The target is a bacterial cupin type-2 domain-containing protein: MVVHRQAFSSGNLLADLPATPGTDELIQVLASHAGNGVKIERIVSHGHATPLHEWYDQTRHEWVMVVQGEAIIAFDSERDDLHLRAGDYVDIPAHCRHRVAWTLPDTDTVWLAVFY

The starting binder is an antibody Fv: VH: QVQLVESGGGVVRPGRSLRLSCAASGFTFSDYEMNWVRQAPGKGLEWVAYINTIPGNIYYRDSVKGRFTISRDDSKNTLYLQMNSLRTEDTAVYYCARELTSRAAPPITAVGMDVWGLGTTVTVSS VL: DIVMTQSPLSLSVTPGEPASISCRSSQSLDVKYYGTMLDWYLQKPGHSPQLLIYLASVRLSGVPDRFSGSGSGTEYTLKISRVEAEDVGVYYCMQGAEIPYTFGQGTKLEIK

Modelled complex:
Amino acid sequence: MVVHRQAFSSGNLLADLPATPGTDELIQVLASHAGNGVKIERIVSHGHATPLHEWYDQTRHEWVMVVQGEAIIAFDSERDDLHLRAGDYVDIPAHCRHRVAWTLPDTDTVWLAVFY
Amino acid sequence: QVQLVESGGGVVRPGRSLRLSCAASGFTFSDYEMNWVRQAPGKGLEWVAYINTIPGNIYYRDSVKGRFTISRDDSKNTLYLQMNSLRTEDTAVYYCARELTSRAAPPITAVGMDVWGLGTTVTVSS
Amino acid sequence: DIVMTQSPLSLSVTPGEPASISCRSSQSLDVKYYGTMLDWYLQKPGHSPQLLIYLASVRLSGVPDRFSGSGSGTEYTLKISRVEAEDVGVYYCMQGAEIPYTFGQGTKLEIK
């Protein structure tokens, strides 16, 4: 990516999906602004799930939506699992321990994540 | 060829320290959760410690908490176990073991340890 | 901690005959979305442990089909349909549903 002072960048979140799934999710920074701490990512999953005994514990809030596909997010608490389909979103507060318990095994799940 | 090779075992007196290393080859080490498992002479298997690929997800059996530290250096494909304040009860063969990965498509979400090293012997005696 | 109890603790088997090893857990090993977190390992004399079965019933690639695992909840069984000389060793079940991971006491299989 080339950073331009006055240029716009644009794209399609459903374009250029990987031809074959990798061992890890594809994570791409779409926008990041120095000094304000906001970061926007596209994430592509294909049956990927967080290993059973691993939990994310992040210093930033994460607002994330499913653009295409389906996923389940589980929490390290008594809270019910969250089922996300296309168009669904969740705002995960900082230090809210969570994991991706499941994503669709046979197709791409495309996420848009905003860290603030 | 997928391989794990432990080193650093030896004979030490109680209260001393040892550092075990486990050299990994033939696979992408940074993609895998790793464990230490030990076996006292003539006894069964006992899980010791777990380290993941995500920071902050490290676990220990209660009897070694505060004395043992598991760590990894992904740039060197090496797993470590720092063992401080050793006790006679820590005498065992120590194995490093790789967990099955769930990140591949199709995912495997199992907690099986599919690759084991040959072990390194730690003897703690006065 | 989840307690894993194996039975029998030892058995002697005539070559070509079946063998069956049981493993019981103090609580369910079924984990929502992840499956049943029960492994079977064989430790041959003088060797490191080797994984045979994971998710209670899935054979690791390369494990002969004479090995089969079954069970759910708190009760699990490893069966060997026809024991061969190379099957001698100590068999362990292990749960991975909760930290700390815990093993059964082991079952020593011998050829008579």

The site consists mostly of loops, including Pro21 to Asp24 and His46 to Tyr56, with Asp81 and the strand residues Ile72 and Ala101 alongside. Target residues carry no prefix, while H: and L: mark the binder's heavy and light chains, each numbered sequentially. At the start, the heavy chain meets Pro51 and Glu54, the light chain covers Leu52 and reaches Asp81, and both touch His53. All structures and outcomes here are computed predictions, untested by experiment. Each mutant is compared with the template, meaning the best design so far.

When H:Y50W is introduced into the starting template, predicted binding holds steady. In CDR-H2, the tyrosine only grazes His53 and Glu54, whereas the larger tryptophan rests against His53. Elsewhere, L:Tyr34 gains contact with Pro51, H:Arg103 loses it, and L:Tyr33 stops packing against Asp81, so gains and losses may cancel.

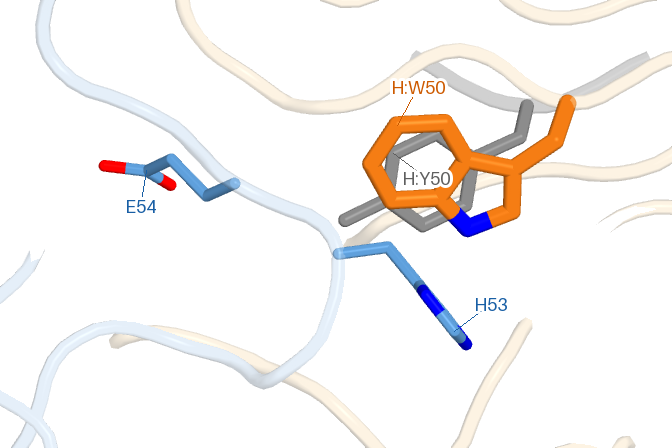
H:Y50W near His53 and Glu54, with the old side chain gray, the new one orange and target residues blue. Throughout, dashed lines are the polar contacts of just the one model drawn; some don't hold up in repeat predictions, and the text doesn't count them.

Given H:Y59N, the mutant is expected to equal the template. This CDR-H2 tyrosine lies against His53 and hydrogen-bonds to its backbone, while asparagine makes no lasting contact. The contacts do not explain why that loss is tolerated.

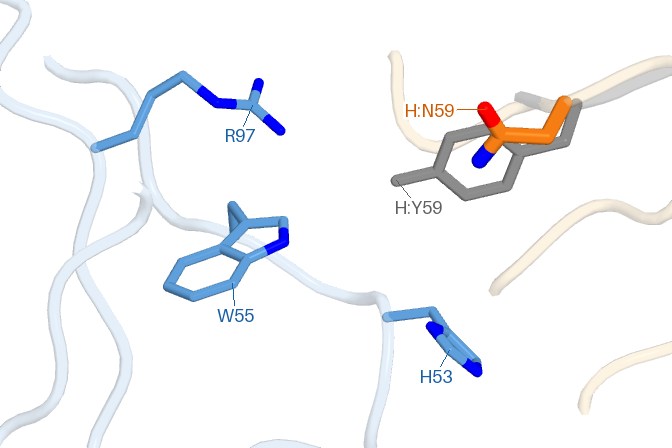
H:Y59N shown with His53, Trp55 and Arg97.

There is reason to expect that L:M37G weakens binding. The methionine in CDR-L1 makes a nonpolar contact with Leu52. Glycine removes that side chain and may loosen the loop, but the mutant cannot be placed reliably on the target, so its contacts are unknown.

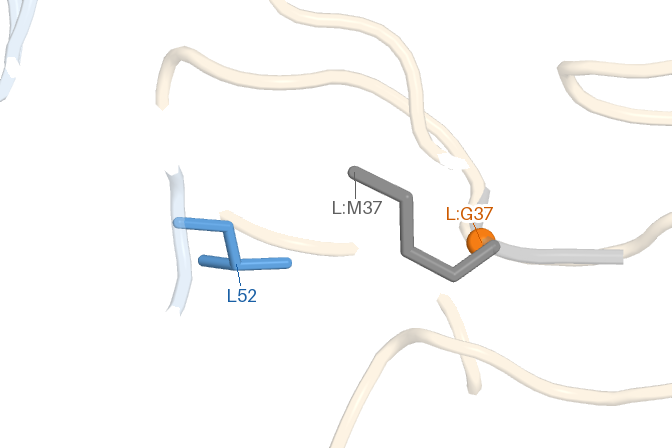
L:M37G shown with Leu52.

Bearing H:A105N, the binder is predicted to bind with unchanged strength. Alanine and asparagine both touch Pro21 from CDR-H3, which suggests room for a larger, polar group but no reward for it.

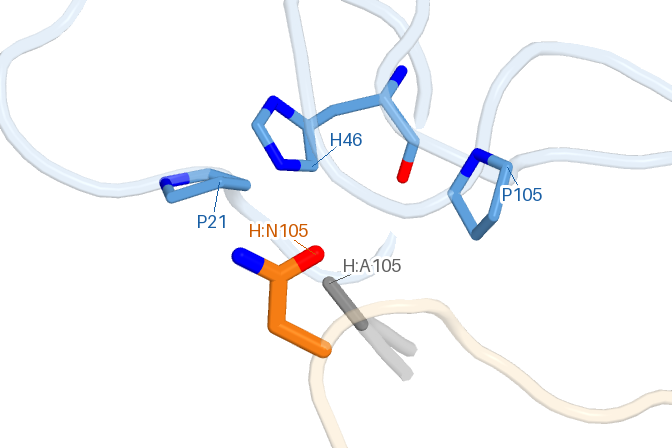
H:A105N with Pro21, His46 and Pro105.

For H:V111I, computed affinity is flat. Either residue in this CDR-H3 position only brushes Leu52 and His53, so the extra carbon appears to find little to cover. L:Tyr33 loses its packing against Asp81 without evident cost.

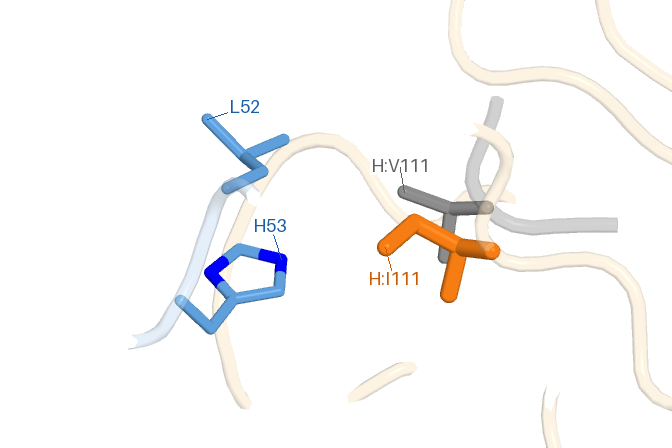
H:V111I beside Leu52 and His53.

When H:E33V enters the template, predicted binding improves. The CDR-H1 glutamate touches Pro51 but places its negative charge near Glu54; valine is neutral and just grazes Glu54. Relief of that repulsion is the likely benefit, apparently enough to outweigh H:Arg103 losing both its Pro51 contact and its salt bridge to Glu54. The substitution is carried forward.

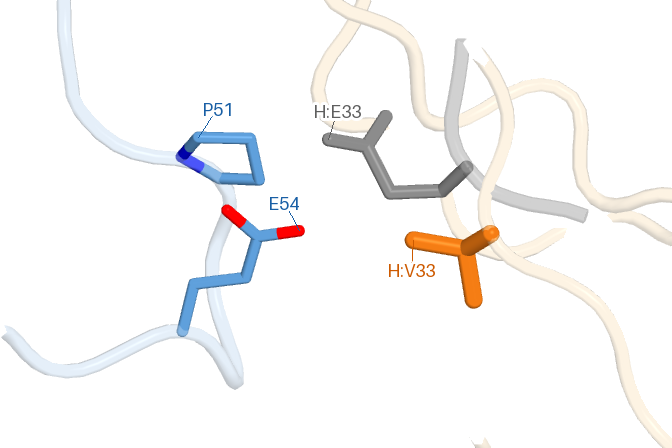
H:E33V near Pro51 and Glu54.

Given H:Y59V, the mutant is expected to fall short of the template. Valine gives up the tyrosine's packing and hydrogen bond at His53, although H:Tyr50 now bonds to that backbone. Asparagine loses the same contacts without penalty, so their loss alone is no explanation. The branched, nonpolar valine may suit this position less well, or the change of template may matter.

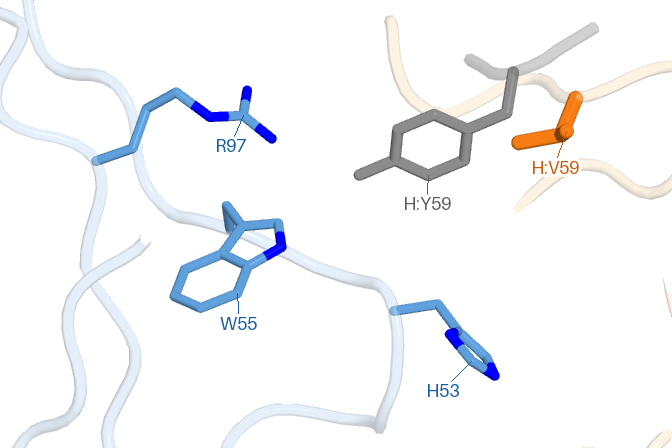
H:Y59V shown with His53, Trp55 and Arg97.

The prediction for L:V31F is weaker binding. Both valine and phenylalanine sit against Leu52 from CDR-L1, so the ring gains no new partner. Crowding is plausible, though the contacts do not establish it.

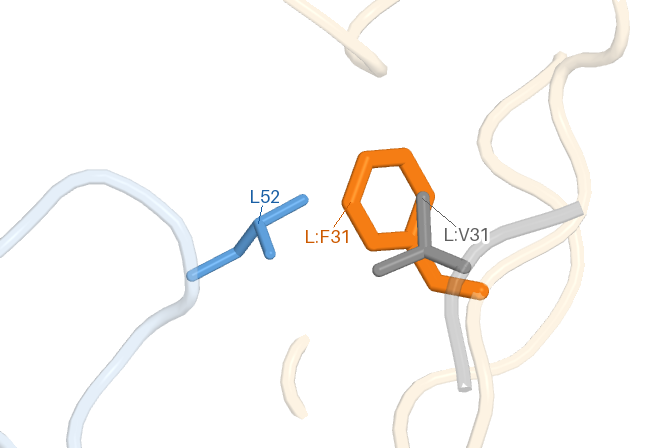
L:V31F beside Leu52.

With H:T101I, the binder is modelled as binding more strongly. Threonine in CDR-H3 touches Pro51, whereas isoleucine lies against Thr23. In addition, H:Val33 meets Pro51, H:Arg103 hydrogen-bonds to the Pro21 backbone, and H:Pro106 meets Pro105. The larger, nonpolar side chain may therefore help seat the whole loop. This mutant becomes the template.

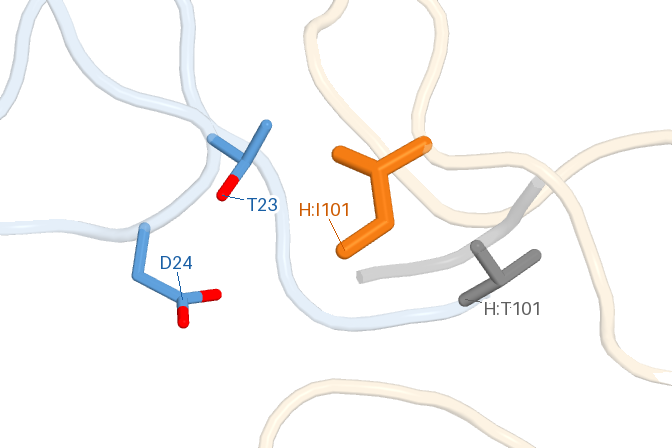
H:T101I near Thr23 and Asp24, with the old binder laid onto the new pose.

For H:N52G, computed affinity rises. The CDR-H2 asparagine presses against Glu54, which glycine scarcely reaches. H:Ile54 gains contact with Trp55 and H:Pro107 with Ala49, while H:Tyr50 loses a hydrogen bond to Glu54 and L:Tyr34 its packing against Thr50. Removing the side chain may give neighboring residues the room or flexibility to fit better. The substitution joins the template.

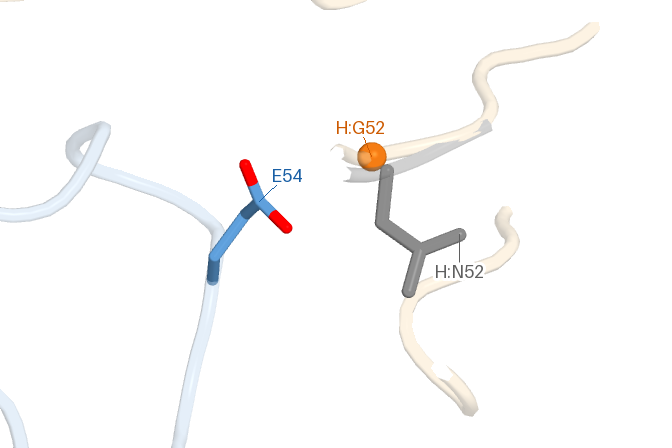
H:N52G beside Glu54.

When H:A110S is introduced, predicted binding stays level. Both small side chains contact Pro51 from CDR-H3, and the serine hydroxyl gains no hydrogen bond to the target.

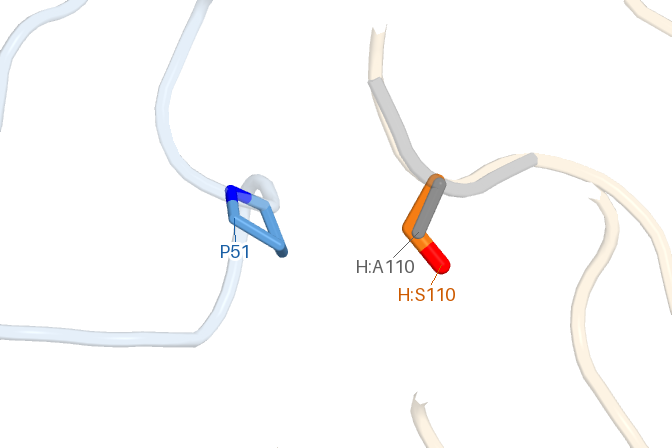
H:A110S beside Pro51.

Given H:R103F, the mutant is expected to match the template. This CDR-H3 position exchanges a hydrogen bond to the Pro21 backbone for ring packing along Pro21, Gly22 and Thr23. H:Asp31 gains a hydrogen bond to Thr23, and H:Ile108 trades Thr23 for Pro21. The two arrangements seem comparably useful, and arginine stays.

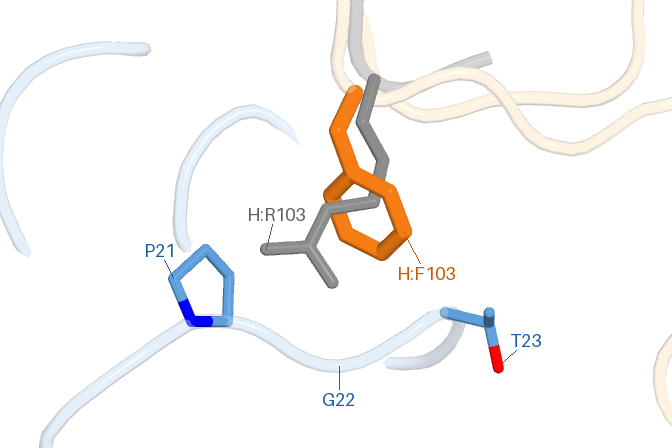
H:R103F with Pro21, Gly22 and Thr23.

There is reason to expect that H:P106V makes binding neither stronger nor weaker. Valine preserves this CDR-H3 contact with Pro105, suggesting that a compact nonpolar side chain serves without proline's backbone constraint.

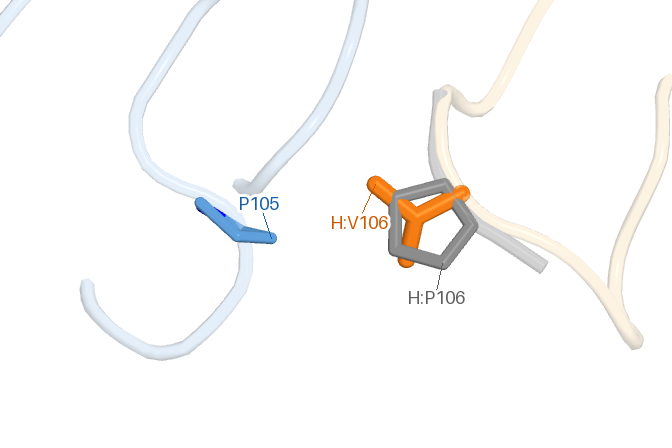
H:P106V beside the target's Pro105.

Bearing H:P107A, the binder keeps about the same predicted strength. The CDR-H3 proline rests on Ala49, while alanine only skims Gly47 and Ala49. H:Pro106 also parts from Pro105, and Asp81 loses its salt bridge with L:Lys32 and its packing with L:Tyr33. Why these losses cost so little is unclear.

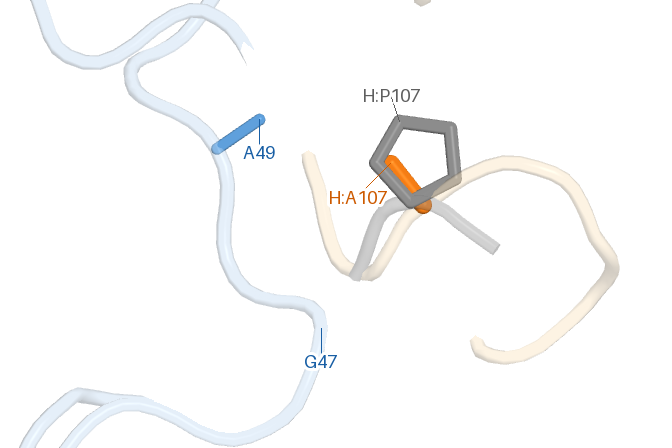
H:P107A near Gly47 and Ala49.

For L:Y33F, computed affinity is essentially unchanged. The CDR-L1 ring still covers Ile72, Ala101 and Trp102, but without the hydroxyl it neither hydrogen-bonds to Asp81 nor packs against it. That bond may do little more than replace one to water.

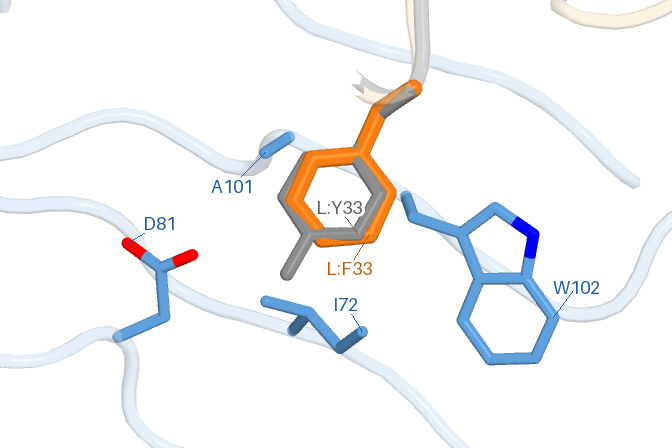
L:Y33F with Ile72, Asp81, Ala101 and Trp102.

When H:N57Y is placed in the template, predicted binding declines. Tyrosine keeps the CDR-H2 asparagine's contact with Glu54 and hydrogen bond to the Trp55 backbone, and adds packing against Trp55 and a hydrogen bond to Arg97. H:Asp31 also bonds to Thr23 and H:Tyr50 to Glu54, but H:Ile54 loses Trp55. The ring may displace a better-fitting neighbor, though the contacts alone do not account for the decline.

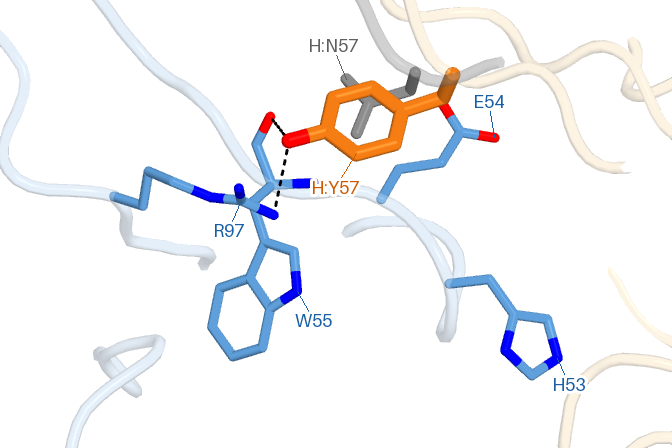
H:N57Y with His53, Glu54, Trp55 and Arg97.

The best design combines H:E33V, H:T101I and H:N52G. It is predicted to bind far better than the start, and its interface is modelled with confidence.

Its sequence is: VH: QVQLVESGGGVVRPGRSLRLSCAASGFTFSDYVMNWVRQAPGKGLEWVAYIGTIPGNIYYRDSVKGRFTISRDDSKNTLYLQMNSLRTEDTAVYYCARELISRAAPPITAVGMDVWGLGTTVTVSS VL: DIVMTQSPLSLSVTPGEPASISCRSSQSLDVKYYGTMLDWYLQKPGHSPQLLIYLASVRLSGVPDRFSGSGSGTEYTLKISRVEAEDVGVYYCMQGAEIPYTFGQGTKLEIK

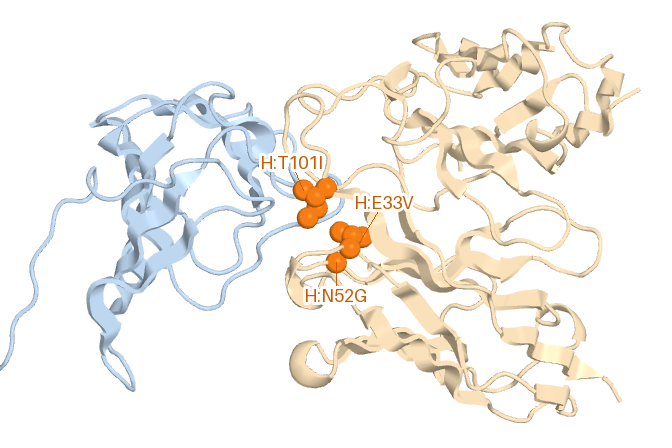
The whole final complex, with the target pale blue, the binder pale orange and side chains that differ from the start as orange spheres.

The predictions favor a binder that covers Pro51 to Trp55 with neutral, closely fitting residues. Near Glu54, that means valine rather than an acid at H:33, glycine at H:52, and asparagine rather than tyrosine at H:57. In this arrangement H:Thr53 and the H:Ile54 backbone hydrogen-bond to Glu54, with no salt bridge needed. His53 is held by H:Tyr50, H:Tyr59, L:Ile99, L:Tyr101 and the L:Gly96 backbone. In CDR-H3, the predictions favor nonpolar H:Ile101 against Thr23, while H:Ile108 and H:Thr109, neither of them varied, bond to the target backbone around Gly47 and Ala49.

On the light chain, they favor the aliphatic L:Val31 and L:Met37 against Leu52, and accept either tyrosine or phenylalanine at L:33. The substitutions tried at H:103, H:105, H:106, H:107, H:110 and H:111 make little predicted difference. The choices to avoid are a negative charge beside Glu54, a bulky ring at L:31 or H:57, glycine at L:37 and valine at H:59.